# Side-chain swaps in a minibinder for a DUF86 protein

The starting design is an 85-residue minibinder modelled against a DUF86 domain-containing protein from Actinomycetota, which it meets with two helices and a loop. All structures and effects on binding are computed estimates, and none has been checked by experiment.

Target sequence: MRRDVLLLSEMIEAADQAQKLTDGITVSALEADRQRRDALLWNFTVLGEAASQLSEEITKSYPDIAWKQPVRLRNRIVHGYWSVDLEILHTAAREQLPQFSVDLRRVLAAVREGT

Starting design: SEARRQARRAQFIRLASAVLEARLERNGGDPEADPEGDYEAIRDFYLIYAGGEDPPDNDVLTPEQQAELDAIAAMLFERLRRKAQ

Modelled complex:
Amino acid sequence: MRRDVLLLSEMIEAADQAQKLTDGITVSALEADRQRRDALLWNFTVLGEAASQLSEEITKSYPDIAWKQPVRLRNRIVHGYWSVDLEILHTAAREQLPQFSVDLRRVLAAVREGT
Amino acid sequence: SEARRQARRAQFIRLASAVLEARLERNGGDPEADPEGDYEAIRDFYLIYAGGEDPPDNDVLTPEQQAELDAIAAMLFERLRRKAQ
Repeated sequence: MRRDVLLLSEMIEAADQAQKLTDGITVSALEADRQRRDALLWNFTVLGEAASQLSEEITKSYPDIAWKQPVRLRNRIVHGYWSVDLEILHTAAREQLPQFSVDLRRVLAAVREGT
Repeated sequence: SEARRQARRAQFIRLASAVLEARLERNGGDPEADPEGDYEAIRDFYLIYAGGEDPPDNDVLTPEQQAELDAIAAMLFERLRRKAQ
């Protein structure tokens, strides 16, 4: 489905931006830089929303990829009454998103090749 | 799907350890500064990264998940205290 190609592309861009926004940045520096913090929050929201819209054809074909994790993180950002835990966002961007972006690119390439 | 569950558990342990280290830095290196906050951060991470079915807004853990979380949290808190010495 061409919608899944668009969603995967949006997820890759958001994941790459979140990585750039946290590269060489401590949690304390992130806390002090509102513009960077707001941009980081936005990119996690885009990532999670796009992941929630992926077809079951994609998510069932790649069950080793944790598709629900970005959705759950986005839900906590949108529905939380308290400040979002910056340590969670920073850790996700630095420790999880590099491999997740690699996985997303692999899936996108496979989807395009199979069409 | 035992392999996927074990991989997610290992991922959770790695990421939760990193979160606790970041919180330790913000707390001036004192692992006892906010033990309830540390536990809640680990629980939030567990619900995002290691939990099973996707609950709606306020997540409820099964007895098995609660036991797993508590065991991992105890291990992580011991590691954090040793690092702070």

Binder helix 1 runs from R4, paired with target D64, past target T91 to R26, paired with target E31 and E87. Helix 2 sets F45, I48 and Y49 against a surface that includes target Q69, L73 and I88. The following loop reaches target R72 and R76. Each trial alters the best design so far, called the parent.

## The helices and loop around target E87, R72 and R76

Trial 1 makes the swap R23E in helix 1, where the arginine lies against target E87. The change is expected to reduce affinity sharply. No reliable bound arrangement emerges, plausibly because the new carboxylate is repelled by target E87 and nearby D85.

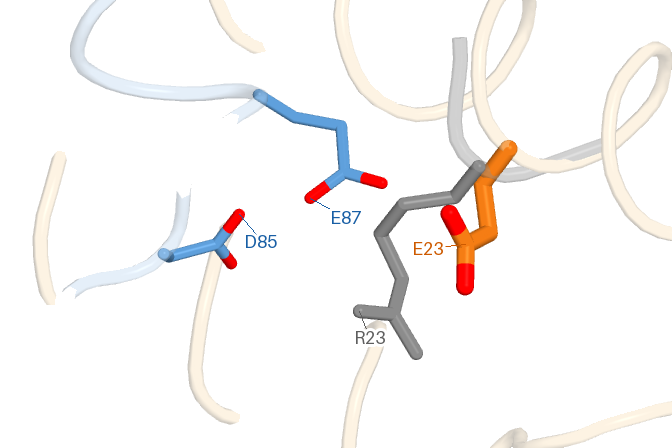
R23E overlaid on the parent's pose near target D85 and E87, with the old side chain gray, the new one orange and target residues blue. Only one of the repeated predictions is pictured each time, with dashes for its possible hydrogen bonds; the text follows the consensus of the predictions, so the two can differ.

Trial 2 introduces I48K in helix 2. The isoleucine rests on target R72, L73 and R76, and its backbone hydrogen-bonds to R72. Predicted affinity falls steeply, and the variant cannot be placed with confidence. Lysine probably fits poorly because it brings positive charge to a hydrophobic contact flanked by arginines.

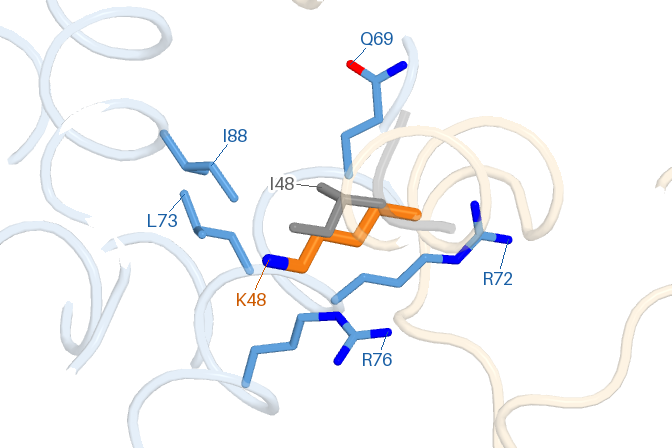
I48K overlaid on the parent's pose, with target Q69, R72, L73, R76 and I88.

Trial 3, D54S, changes a loop aspartate that only grazes target R72. Affinity is expected to stay about the same, and the swap is not kept. Serine makes equally marginal contact, suggesting that the charge here contributes little.

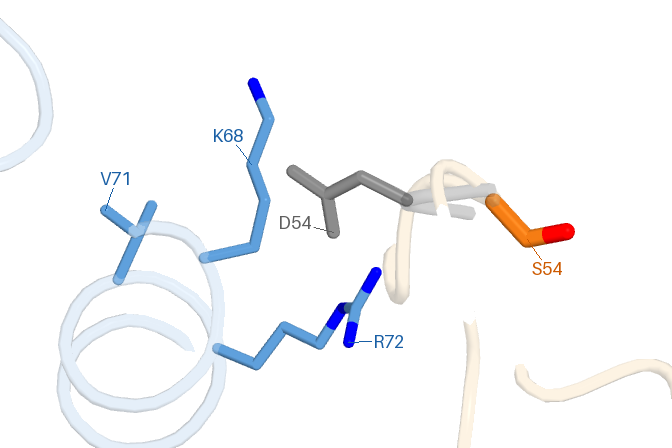
D54S beside target K68, V71 and R72.

In trial 4, D59V replaces a loop aspartate that forms a salt bridge with target R76. This is expected to reduce affinity. The binder's placement becomes uncertain, and the likely cost is the charge pair, which valine cannot make.

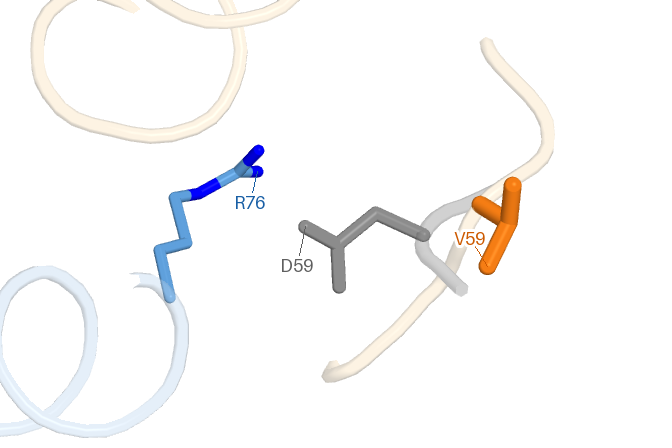
D59V with target R76.

Trial 5 puts an aromatic ring, I48Y, where isoleucine meets target R72, L73 and R76. Lower affinity is predicted, with no dependable set of new contacts. Tyrosine may be too bulky for a site that accommodates a compact, branched side chain.

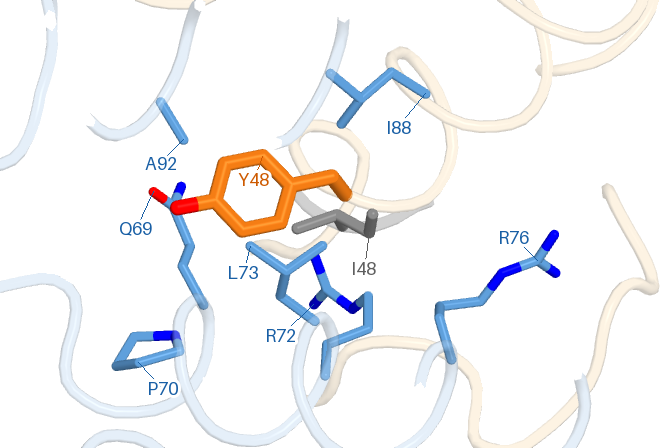
I48Y among target Q69, P70, R72, L73, R76, I88 and A92.

Trial 6 tests F45E in helix 2, whose phenylalanine sits against target I88 and T91. The swap is expected to reduce affinity greatly. The modelled complex is unreliable, probably because a charged group that prefers water replaces a nonpolar contact.

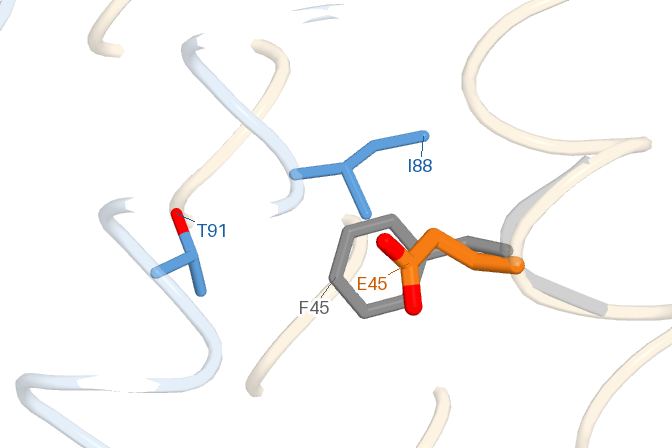
F45E overlaid on the parent's pose, with target I88 and T91.

Trial 7, E53K, reverses the charge of a loop residue in glancing contact with target K68 and R72. Affinity is expected to drop, and no clear binding mode is found. Because charges act beyond direct contact, these basic target residues may attract glutamate and repel lysine.

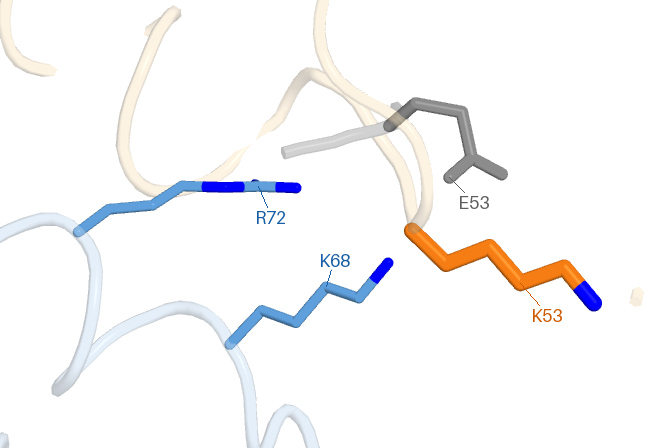
E53K overlaid on the parent's pose, with target K68 and R72.

## Helix 1 and the target's acidic residues

Trial 8 makes R4F near the start of helix 1, where arginine touches target P63 and forms a salt bridge with target D64. Predicted affinity is essentially unchanged, so the parent stays. Phenylalanine loses the bridge but still lies against both residues, which suggests that this charge pair is dispensable or that ring packing offsets its loss.

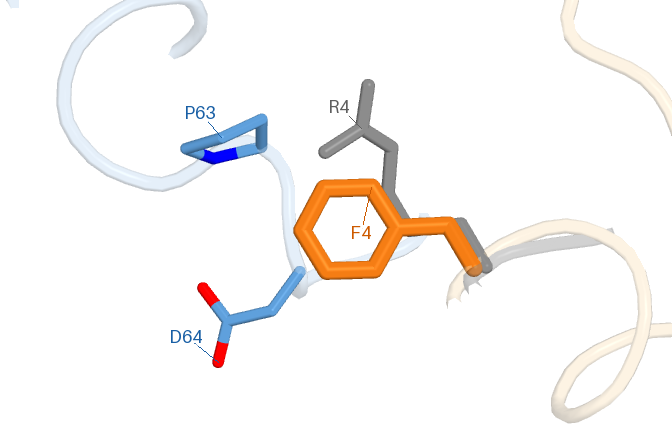
R4F beside target P63 and D64.

Trial 9, R23S, shortens the side chain that leans on target E87. It is expected to reduce affinity, and the resulting pose is doubtful. Serine adds no negative charge, so the loss of arginine's reach or positive charge appears costly in itself.

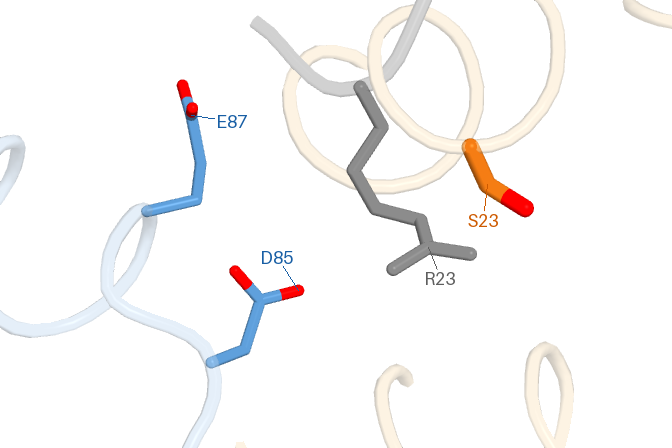
R23S with target D85 and E87.

Trial 10 tries R23Y at the same contact with target E87. The prediction is again for weaker binding, without a trustworthy pose. Size alone seems insufficient: glutamate, serine and tyrosine all lack the positive charge that would complement this acidic patch.

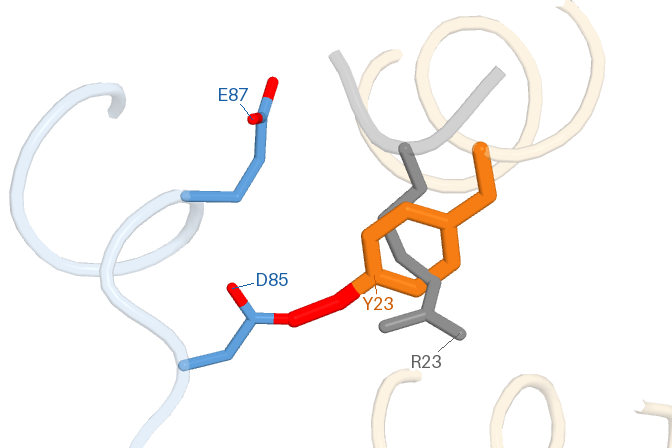
R23Y with target D85 and E87.

## Helix 2 along target R76 and I88

In trial 11, L47D alters a helix 2 leucine that just brushes target R72 and R76. The swap is expected to reduce affinity. The bound geometry is unresolved, and the parent's contacts do not explain the loss. One possibility is that aspartate, a poor helix former, unsettles helix 2.

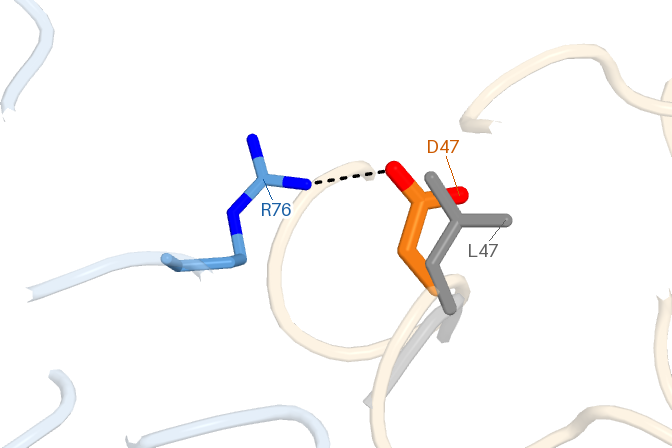
L47D near target R76.

Trial 12, F45Y, adds a hydroxyl to the ring that contacts target I88 and T91. Computed affinity declines, and the new contacts cannot be assigned reliably. Together with F45E, this suggests that the site disfavors polar groups, although the extra length may also matter.

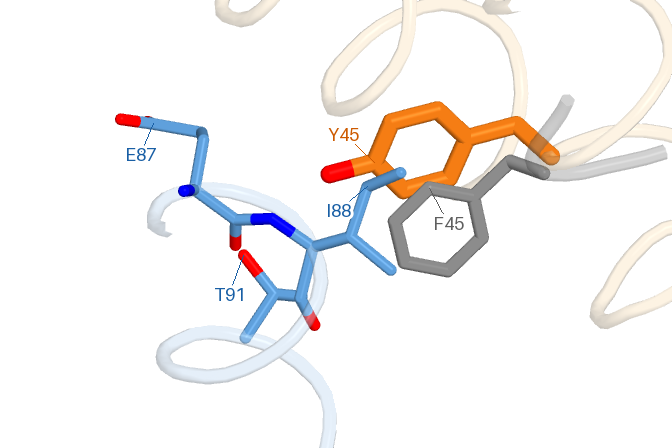
F45Y with target E87, I88 and T91.

Trial 13 makes I48M at the contact with target R72, L73 and R76. This is expected to reduce affinity and leaves the pose uncertain. Methionine is hydrophobic but flexible and unbranched. Since lysine and tyrosine also fall short, isoleucine's particular shape probably counts.

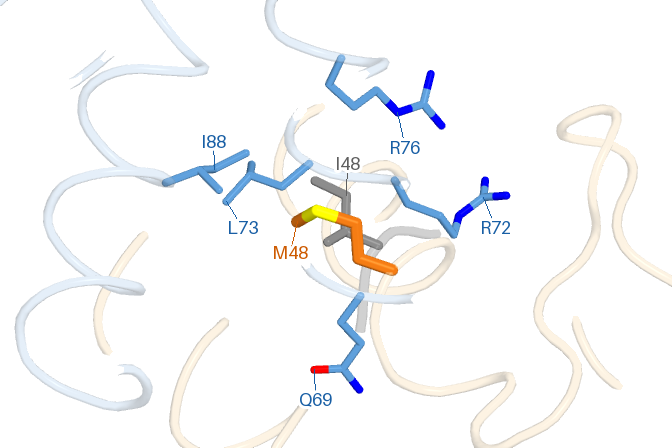
I48M among target Q69, R72, L73, R76 and I88.

## The target helix bearing I88, H90 and T91

Trial 14 introduces A22K into helix 1 of the parent, still the starting design, where alanine touches target E87. The swap is expected to enhance affinity greatly and is carried forward. Lysine keeps that contact, extends to target V27 and H90, and hydrogen-bonds to target H90 and T91. Elsewhere, binder L15 gains contact with target Q96, while binder Q11 loses its hydrogen bond to target Q69. The gain probably comes from reaching polar partners that alanine cannot, with a charge suited to the acidic surroundings.

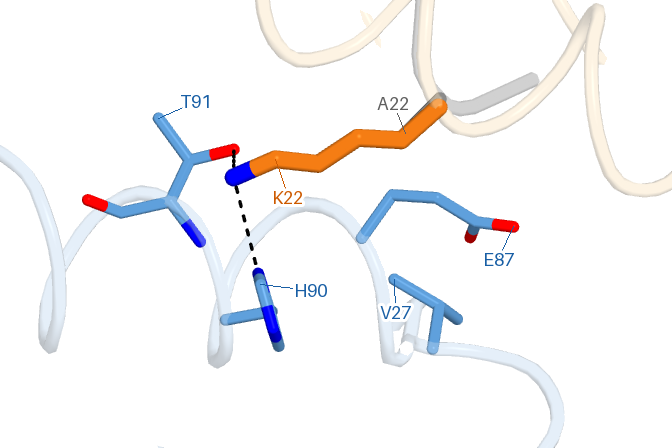
A22K with target V27, E87, H90 and T91.

Trial 15 applies F45L to helix 2 of the new parent, in which phenylalanine rests on target I88. Higher affinity is predicted, and this variant becomes the parent. Leucine retains the contact. Binder Q11 regains its hydrogen bond to target Q69 and meets target Q96, and the backbone of binder G51 hydrogen-bonds to target R72. In exchange, binder L15 leaves target T91 and E95, and binder K22 leaves target V27. A smaller side chain that remains nonpolar may let the helices settle more favorably.

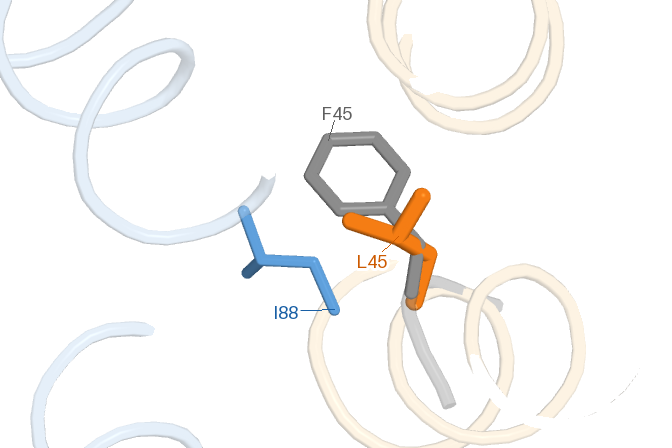
F45L beside target I88.

## The loop backbone at target R72

Trial 16, P55A, replaces a loop proline that scarcely reaches target R72. It is expected to enhance affinity and is kept. The alanine backbone hydrogen-bonds to target R72, while binder E53 now contacts target A66 and hydrogen-bonds to the backbone of target W67. Removing proline's ring plausibly frees the loop to follow the target surface.

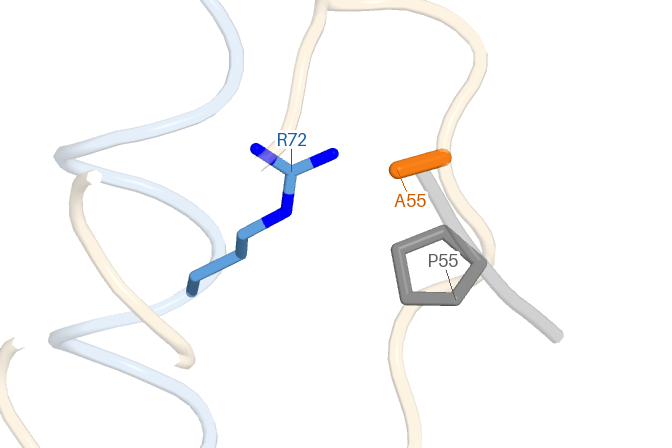
P55A with target R72, with the previous binder overlaid on the new pose.

## The whole interface

The best design overall combines A22K, F45L and P55A, and its predicted affinity is far higher than that of the starting design.

Final design: SEARRQARRAQFIRLASAVLEKRLERNGGDPEADPEGDYEAIRDLYLIYAGGEDAPDNDVLTPEQQAELDAIAAMLFERLRRKAQ

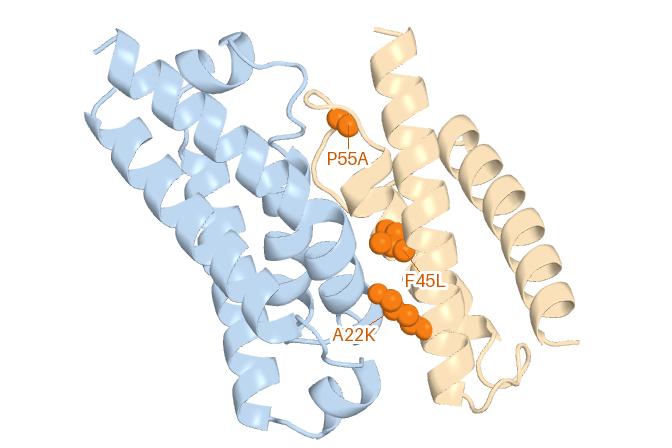
The final complex, with the target pale blue, the binder pale orange and the side chains changed by A22K, F45L and P55A as orange spheres.

Around the target's acidic E31, D85 and E87, the predictions favor long, positively charged binder side chains. In the final model, binder K22 hydrogen-bonds to target H90 and T91, and binder R23 forms a salt bridge with target D85. Binder R26, which no trial varies, pairs with target E31 and E87. Serine, tyrosine and especially glutamate are disfavored at binder position 23.

At the center, the predictions favor compact aliphatic residues: leucine at binder position 45 against target I88, and isoleucine at 48 against target L73 and its neighboring arginines. The charged swaps tried at these positions are the most damaging, but tyrosine at either and methionine at 48 are also best avoided. Binder Q11, L15, V19 and Y49 extend the modelled interface, although their individual contributions are untested.

Along the target's basic K68, R72 and R76, the predictions favor keeping binder E53 and D59 acidic, with binder D44 also pairing with target R76. Negative charge does not help everywhere on this side of the binder, since leucine is preferred to aspartate at 47 and serine does about as well as aspartate at 54. Finally, the models favor a loop that can offer its backbone to target R72, as it does through binder G51, G52 and an alanine in place of proline at 55.